Interviewer: How does an antibody grip a surface where charged arginines lie among proline, valine and phenylalanine? That is the problem at this site on Nocardia coenzyme PQQ synthesis protein D, PqqD.

The target sequence is: MSALTENLTAVVALRPHAVARVTNAGLTMLFDRAKGVMYELNESASTVVGLLAQEPRSLQDIIDALYSEFDGPQEEIAADIQAFIDEFATAGLLTVDAP

The starting antibody Fv is: VH: EVQLVQSGAEVKKPGESLKISCKGSGYDFAYYLIGWVRQMPGKGLEWMGYIYPGDSDTRYSEKFKVQVTISADKSISTAYLQWSSLKASDTAMYYCARIVIFYSDSPIFAVWGQGTLVTVSS VL: DIVMTQTPLSLSVTPGQPASISCRSSQSLLFPDGFNLLHWYLQKPGQSPQLLIYEASNRASGVPDRFSGSGSGTDFTLKISRVEAEDVGVYYCMQDLGILYTFGQGTKVEIK

The two are predicted to dock like this:
Amino acid sequence: MSALTENLTAVVALRPHAVARVTNAGLTMLFDRAKGVMYELNESASTVVGLLAQEPRSLQDIIDALYSEFDGPQEEIAADIQAFIDEFATAGLLTVDAP
Amino acid sequence: EVQLVQSGAEVKKPGESLKISCKGSGYDFAYYLIGWVRQMPGKGLEWMGYIYPGDSDTRYSEKFKVQVTISADKSISTAYLQWSSLKASDTAMYYCARIVIFYSDSPIFAVWGQGTLVTVSS
Amino acid sequence: DIVMTQTPLSLSVTPGQPASISCRSSQSLLFPDGFNLLHWYLQKPGQSPQLLIYEASNRASGVPDRFSGSGSGTDFTLKISRVEAEDVGVYYCMQDLGILYTFGQGTKVEIK
């Protein structure tokens, strides 16, 4: 898997066995149906997964959406998104593909 | 709009091969499961298996895994169901379906093809 | 495999009267988030199946409010408050808890 900062046009998608559900508290739980494992997501990760649950998105589109929604240094927001995507791609819950 | 269009009806003899198709349009084909469902005459629905076209990960129900091959060509947005040697008991309607597990504010849709009738008789 | 059992297998209903279909699974379909991974489909004569109810109780888009679903765990019910001629067909429950899906046997609903 290549570093995400190298290709902003890369397309990010949930794998079909990764199911996102929103709790009553407004945060997202991500379920790996193949392994029976559940993850509670923080606010920024919940936003990313909410976008992906609708359709695949370019990394640029994800970053732009989070820039518009969250206050804070853009460098830190982008780093948080990149870390999340890398972690969950490594876990097999996301794919990151060149267009 | 999202559509699945299947190949036309087939009349075959036992021992012949067959490959039927399911073409998707209106969405990014590579990222959604395509499943196949058998319905024998007068019988209920039986899930046969599915494919994830993005990486060709393919899963079969135990009943069907040595009887058919499921494949896809994502470059033309098409999934296939294939027999190497048909039997009379393969006579059935075959549906493809896109399965979308979707949460929150949108209804879950399984978009279904129109069906392909396969008749196998001597 | 998760076994899905429907009762009755056949139902003949006077127009305007209610109908009720039961679906039982061999194991709980309740997911940790509180939703049941149980769906209902209708196959009208000569047509492909269509989604009616998802996650036990939610109507799919365009489905009339005379259709309702209920239940949790292993026992689920589909109700039609007033059966109309367009409601004839075969009703299936389906589970999607595992990677592989399974259907019930189907319940044929017809007008008498």

Designer: Every gain, loss and structure here is a computational estimate, not a measurement. Numbering runs sequentially along each chain, with no antibody scheme. Initially, heavy-chain Asp55 and Asp57 form salt bridges with target Arg15, light-chain Asp33 and Glu55 with target Arg21, and light-chain Asp96 with target Arg33. Aromatic and aliphatic side chains pack around these pairs.

Interviewer: Does heavy-chain p.Ser104Glu leave predicted binding better or worse than the start?

Designer: This CDR-H3 serine has no stable target contact. The prediction is worse, so the starting design remains the current lead. No reliable bound arrangement emerges, leaving the cause unclear.

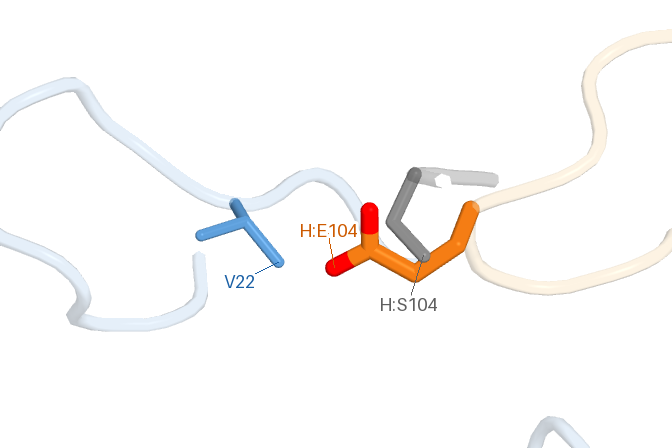
Heavy-chain p.Ser104Glu near target Val22, with the old side chain gray, the new one orange and target residues blue. These views use one predicted model apiece and draw its polar contacts as dashes; the discussion ignores those that don't recur across predictions.

Interviewer: Verdict on heavy-chain p.Tyr103Glu?

Designer: The CDR-H3 tyrosine lies against target Ala20, Arg21, Val22 and Ala53. The mutation is predicted to be detrimental and is dropped. Its placement is uncertain, but glutamate probably cannot replace the ring's broad packing, even with an arginine nearby.

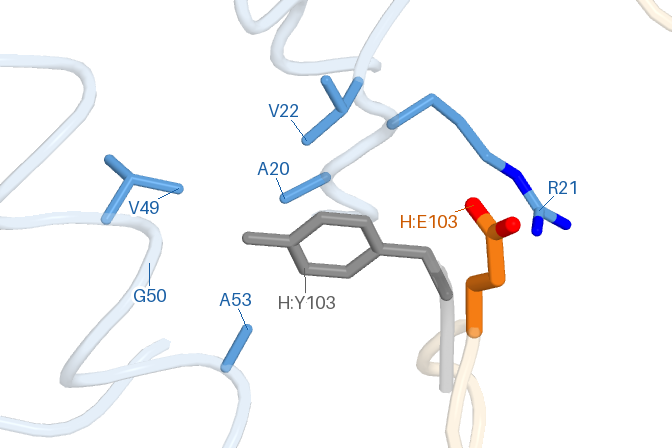
Heavy-chain p.Tyr103Glu with target Ala20, Arg21, Val22 and Ala53.

Interviewer: Does modelled binding get worse or better with heavy-chain p.Tyr52Gln / light-chain p.Phe31Leu?

Designer: The CDR-H2 tyrosine rests on target Arg15 and Pro16, and the CDR-L1 phenylalanine on the target's own Phe31. Worse, most likely, so both stay unchanged. There is no trustworthy structure. Losing aromatic surface may hurt, but neither mutation is isolated.

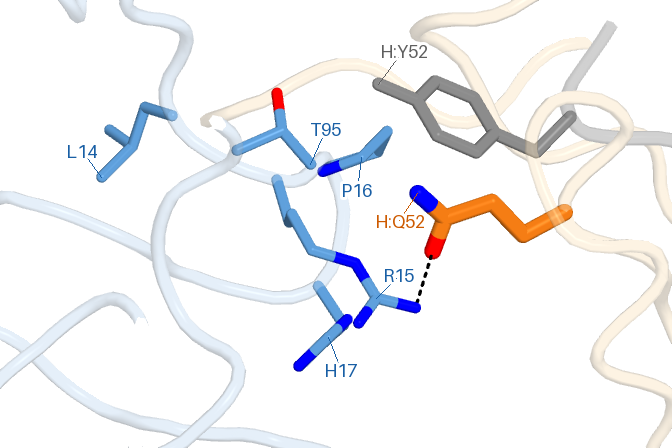
Heavy-chain p.Tyr52Gln with target Leu14, Arg15, Pro16 and Thr95.

Interviewer: What verdict would you give heavy-chain p.Leu33Ile/p.Tyr103Arg with light-chain p.Phe35Met?

Designer: The CDR-H1 leucine touches target Pro16, while the tyrosine and the CDR-L1 phenylalanine both meet target Arg21. Unfavourable; predicted binding goes down, and the current lead stands. The complex is unresolved. Placing an arginine near target Arg21 could cause repulsion, though any of these mutations might contribute.

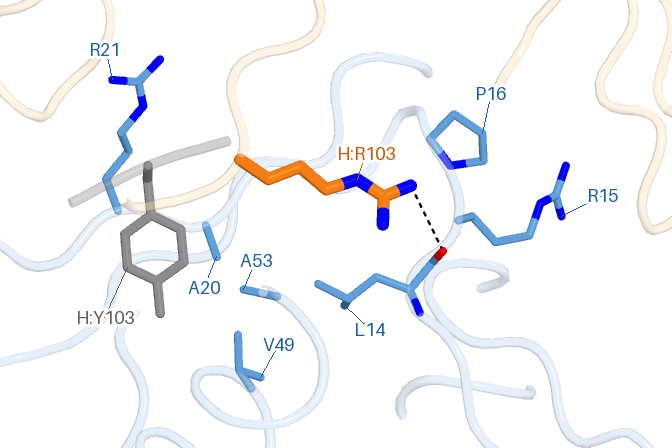
Heavy-chain p.Tyr103Arg with target Ala20, Arg21 and Ala53.

Interviewer: Give me a call on heavy-chain p.Gly54Val: keep, cut, or indifferent?

Designer: This CDR-H2 glycine makes no lasting contact. Keep; computed binding improves, making this the current lead. Valine packs against target strand residues Thr95 and Asp97. Heavy-chain Lys74 gains a salt bridge to that aspartate, while heavy-chain Phe102 loses its packing on target Ala53. A small branched side chain seems to fill space that glycine leaves empty.

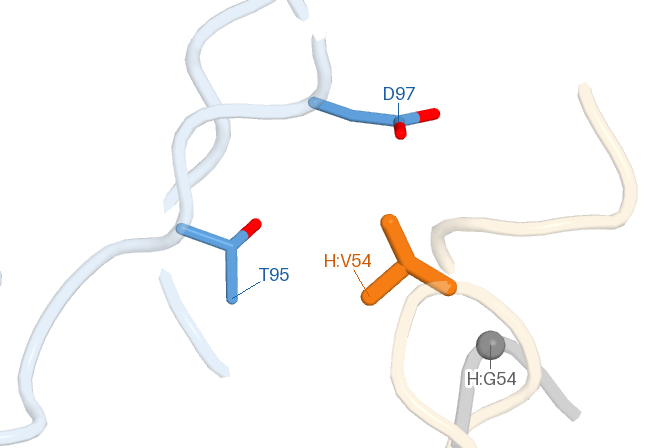
Heavy-chain p.Gly54Val with target Thr95 and Asp97.

Interviewer: I only have budget for predicted improvements. Does light-chain p.Ile99Glu qualify?

Designer: The CDR-L3 isoleucine only grazes Ala34 in a target loop. It qualifies; predicted binding goes up, and the mutation is carried forward. Glutamate now packs against that alanine. No new salt bridge appears, so the benefit may come from a closer fit and a tip better suited to water.

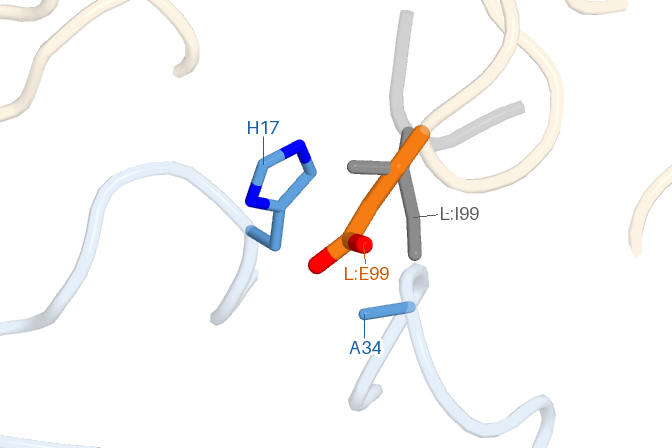
Light-chain p.Ile99Glu with target His17 and Ala34.

Interviewer: Tell me whether heavy-chain p.Tyr31Lys/p.Phe102Gly/p.Ser106Thr is expected to bind better or worse than the current lead.

Designer: The CDR-H1 tyrosine covers target Val11, Ala13 and Pro56 and hydrogen-bonds to target Asp97. In CDR-H3, the phenylalanine brushes target Ala53 and the serine has no regular partner. Far worse, by prediction, so all are discarded. No dependable pose results. Lysine may cover that nonpolar patch poorly, and glycine may loosen the loop, but this round cannot separate them.

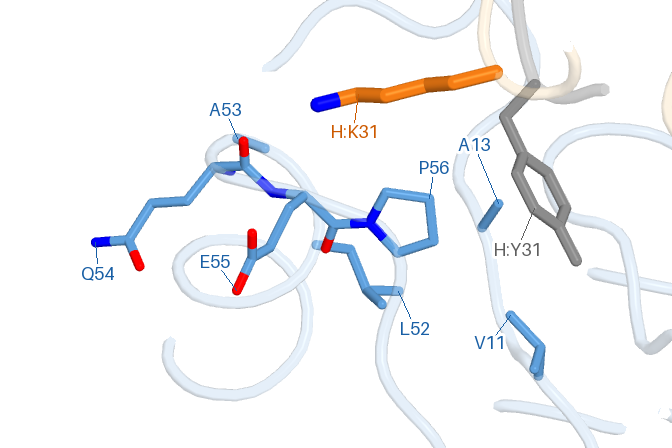
Heavy-chain p.Tyr31Lys with target Val11, Ala13 and Pro56.

Interviewer: Verdict on light-chain p.Leu37Phe?

Designer: This CDR-L1 leucine leans on target Arg33. Detrimental in the model, so it is not adopted. The ring touches target Phe31 as well as Arg33, and light-chain Asp96 gains a salt bridge to that arginine. However, light-chain Phe31 loses target Arg33 and Gly36, and light-chain Asp33 loses target Phe31. In this setting, the larger side chain seems to gain contact at its neighbours' expense.

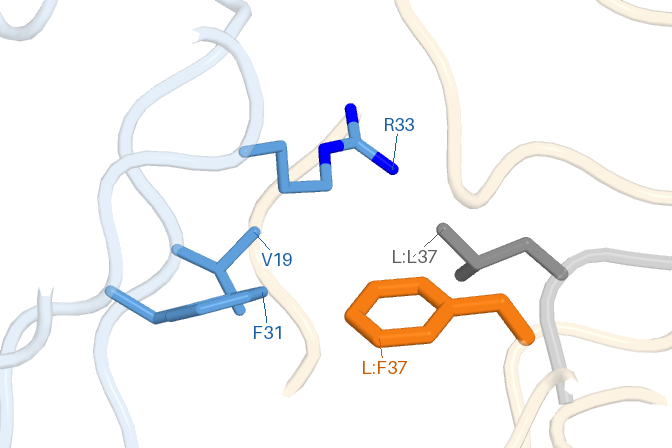
Light-chain p.Leu37Phe with target Val19, Phe31 and Arg33.

Interviewer: Does predicted binding get worse or better with light-chain p.Asp33Glu/p.Gly98Gln?

Designer: In the current lead, the CDR-L1 aspartate touches target Phe31 and forms a salt bridge with target Arg33. The CDR-L3 glycine skims target His17, Arg33 and Ala34. Far worse, most likely, and neither is kept. The binder shifts, with glutamate against target Thr23 and glutamine finding no steady partner. Target Arg33 gains bonds to light-chain Asp96 but loses light-chain Leu37 and Glu55. The added length at either position may disturb the fit around that arginine.

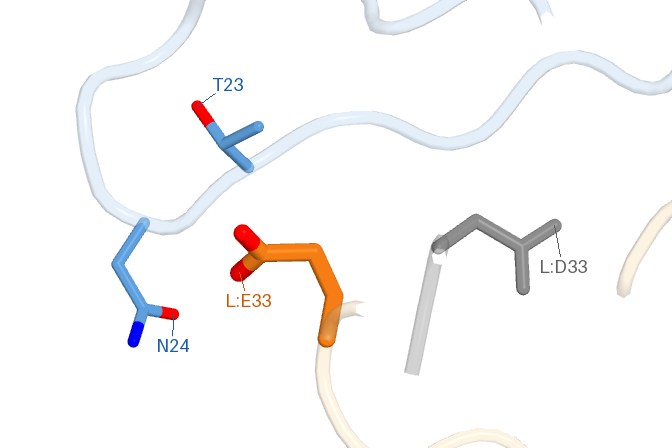
Light-chain p.Asp33Glu with target Thr23 and Asn24, the old binder overlaid on the new pose.

Interviewer: What verdict would you give heavy-chain p.Tyr103Arg with light-chain p.Gly98Arg/p.Tyr101Lys?

Designer: The heavy-chain tyrosine packs against target Arg21. In CDR-L3, the glycine skims the same target loops as before, and the tyrosine hydrogen-bonds to target His17. Unfavourable; computed binding falls, and the current lead is unchanged. Heavy-chain Arg103 reaches target Ala53, while neither new light-chain residue holds a contact. Both the lost hydrogen bond and the extra positive charge facing an arginine-rich site are plausible costs.

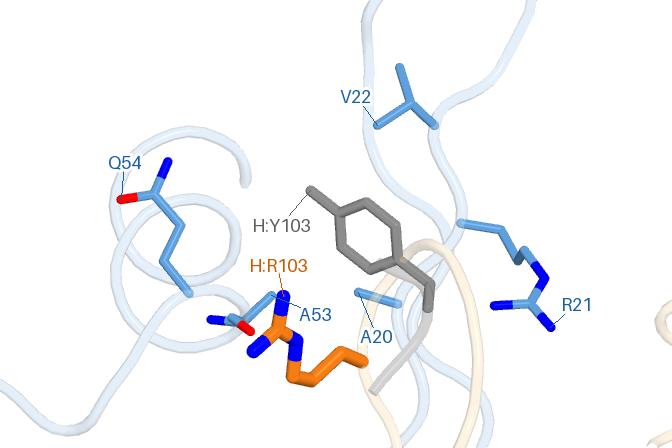
Heavy-chain p.Tyr103Arg with target Arg21, Ala53 and Gln54.

Interviewer: Your call on heavy-chain p.Leu33Ala/p.Ser104Glu with light-chain p.Leu37Phe: keep, cut, or indifferent?

Designer: The heavy-chain leucine sits on target Pro16, the serine has no stable contact, and the light-chain leucine meets target Arg33. Keep; predicted binding improves, and all three enter the current lead. The pose shifts. Alanine still touches target Pro16, glutamate reaches target Val22, and phenylalanine lies on target Val19 and Phe31. Heavy-chain Tyr50 also meets target Pro16, and light-chain Phe31 and Pro32 gain target Met38. The losses include the salt bridge from heavy-chain Lys74.

The glutamate and phenylalanine each fare worse alone, albeit in an earlier design for the glutamate. Perhaps the smaller alanine lets the antibody settle so that they fit, but the credit belongs to the combination.

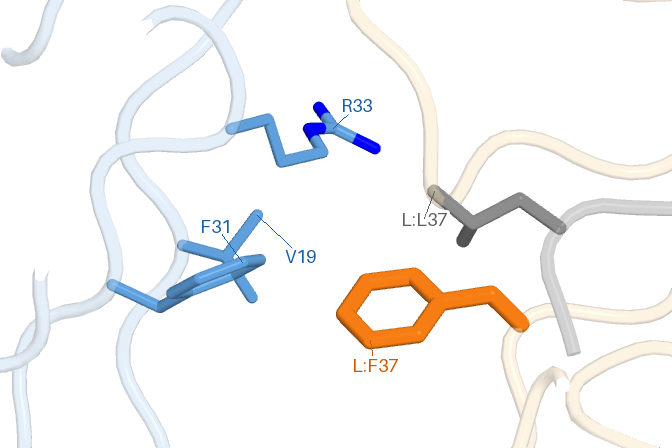
Light-chain p.Leu37Phe beside target Val19, Phe31 and Arg33.

Interviewer: On my budget for predicted gains, does heavy-chain p.Phe109Lys / light-chain p.Pro32Val qualify?

Designer: The CDR-H3 phenylalanine has no persistent target contact, and the CDR-L1 proline rests on target Met38. It qualifies; modelled binding rises, and both are retained. Lysine also lacks a steady contact, and valine only brushes target Thr23 and Met38, while light-chain Asp33 gains packing on target Asn24. Removing proline may let the loop adjust, but the contacts do not clearly explain the gain.

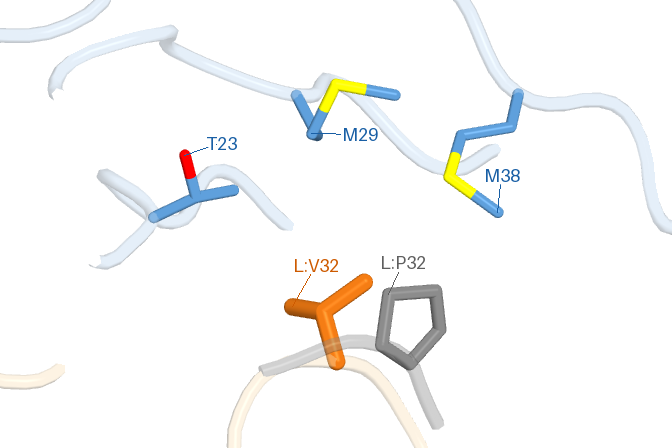
Light-chain p.Pro32Val with target Thr23, Met29 and Met38.

Interviewer: Does heavy-chain p.Asp55Leu / light-chain p.Phe37Met leave expected binding better or worse?

Designer: The CDR-H2 aspartate pairs with target Arg15, and the phenylalanine now contacts target Val19, Phe31 and Arg33. The prediction is far worse, so the pair is rejected. The binder cannot be placed with confidence. Leucine cannot form the salt bridge and methionine lacks the flat ring, so either loss could matter.

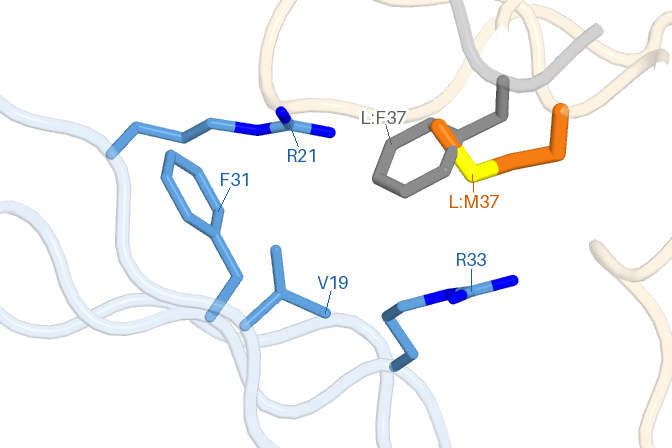
Light-chain p.Phe37Met with target Val19, Arg21, Phe31 and Arg33.

Interviewer: Verdict on light-chain p.Phe31Met?

Designer: That ring now lies against target Arg21, Phe31 and Met38. Detrimental, as computed, so phenylalanine stays. Methionine keeps target Phe31 and Met38 but loses Arg21, and a new contact between light-chain Tyr101 and target Arg33 does not compensate. A broad ring probably spans this patch better, consistent with the earlier round that includes leucine here.

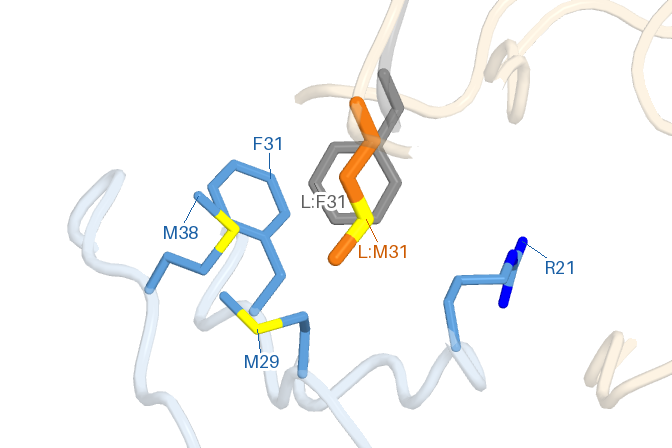
Light-chain p.Phe31Met with target Arg21, Phe31 and Met38.

Interviewer: Does computed binding get worse or better with heavy-chain p.Tyr52Phe/p.Phe102Arg?

Designer: The tyrosine hydrogen-bonds to the backbone of target Leu14 and packs against target Arg15, Pro16 and Thr95. The phenylalanine has no consistent contact. Far worse, most likely, so the current lead holds. Heavy-chain Phe52 preserves the packing but loses the hydrogen bond, and the arginine finds no stable partner. Light-chain Asp33 leaves target Thr23 and Asn24 for a salt bridge with target Arg21. The missing hydroxyl is a suspect, as is the added positive charge.

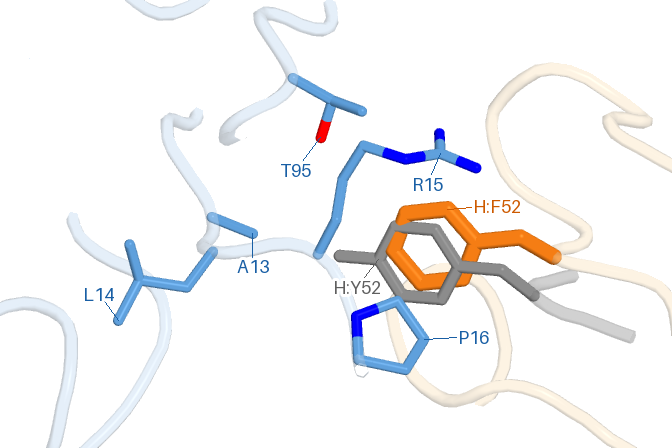
Heavy-chain p.Tyr52Phe with target Leu14, Arg15, Pro16 and Thr95.

Interviewer: Which design comes out best overall?

Designer: The one carrying heavy-chain p.Leu33Ala/p.Gly54Val/p.Ser104Glu/p.Phe109Lys and light-chain p.Pro32Val/p.Leu37Phe/p.Ile99Glu. It is predicted to bind far better than the start, with a confidently modelled interface.

Its sequence is: VH: EVQLVQSGAEVKKPGESLKISCKGSGYDFAYYAIGWVRQMPGKGLEWMGYIYPVDSDTRYSEKFKVQVTISADKSISTAYLQWSSLKASDTAMYYCARIVIFYEDSPIKAVWGQGTLVTVSS VL: DIVMTQTPLSLSVTPGQPASISCRSSQSLLFVDGFNFLHWYLQKPGQSPQLLIYEASNRASGVPDRFSGSGSGTDFTLKISRVEAEDVGVYYCMQDLGELYTFGQGTKVEIK

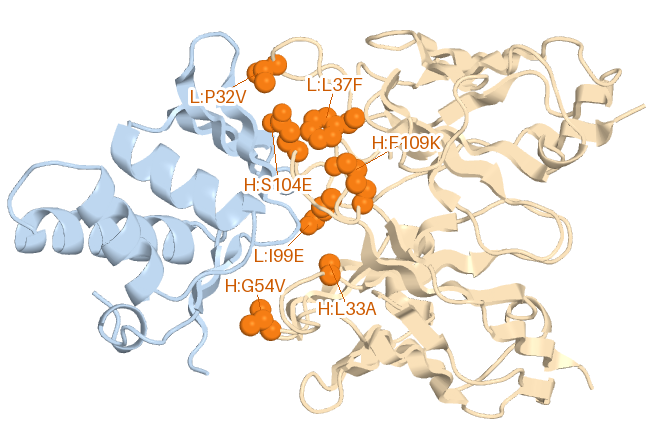
The whole final complex, with the target pale blue, the binder pale orange and side chains that differ from the start as orange spheres.

Interviewer: What does this target want from a binder?

Designer: The predictions favor aromatic packing bordered by acidic partners for the arginines. Heavy-chain Tyr31 covers target Val11, Ala13 and Pro56, and heavy-chain Tyr52 covers target Arg15 and Pro16, each also hydrogen-bonding. Heavy-chain Asp55 and Asp57 pair with target Arg15, heavy-chain Ala33 and Tyr50 share target Pro16, and compact heavy-chain Val54 meets target Thr95 and Asp97.

On the light chain, they favor rings at 31, 35 and, in the right combination, 37, facing the patch around target Val19, Arg21 and Phe31. Light-chain Glu55 pairs with target Arg21, light-chain Asp33 and Asp96 hydrogen-bond to target Asn24 and Arg33 respectively, and light-chain Glu99 rests on target Ala34.

They disfavor variants that remove the contacting rings, give up an acid facing target Arg15, or put arginine at heavy-chain 102 or 103, though much of that evidence comes from combined mutations. They also caution against judging a side chain in isolation, since one that loses alone can belong to a better combination.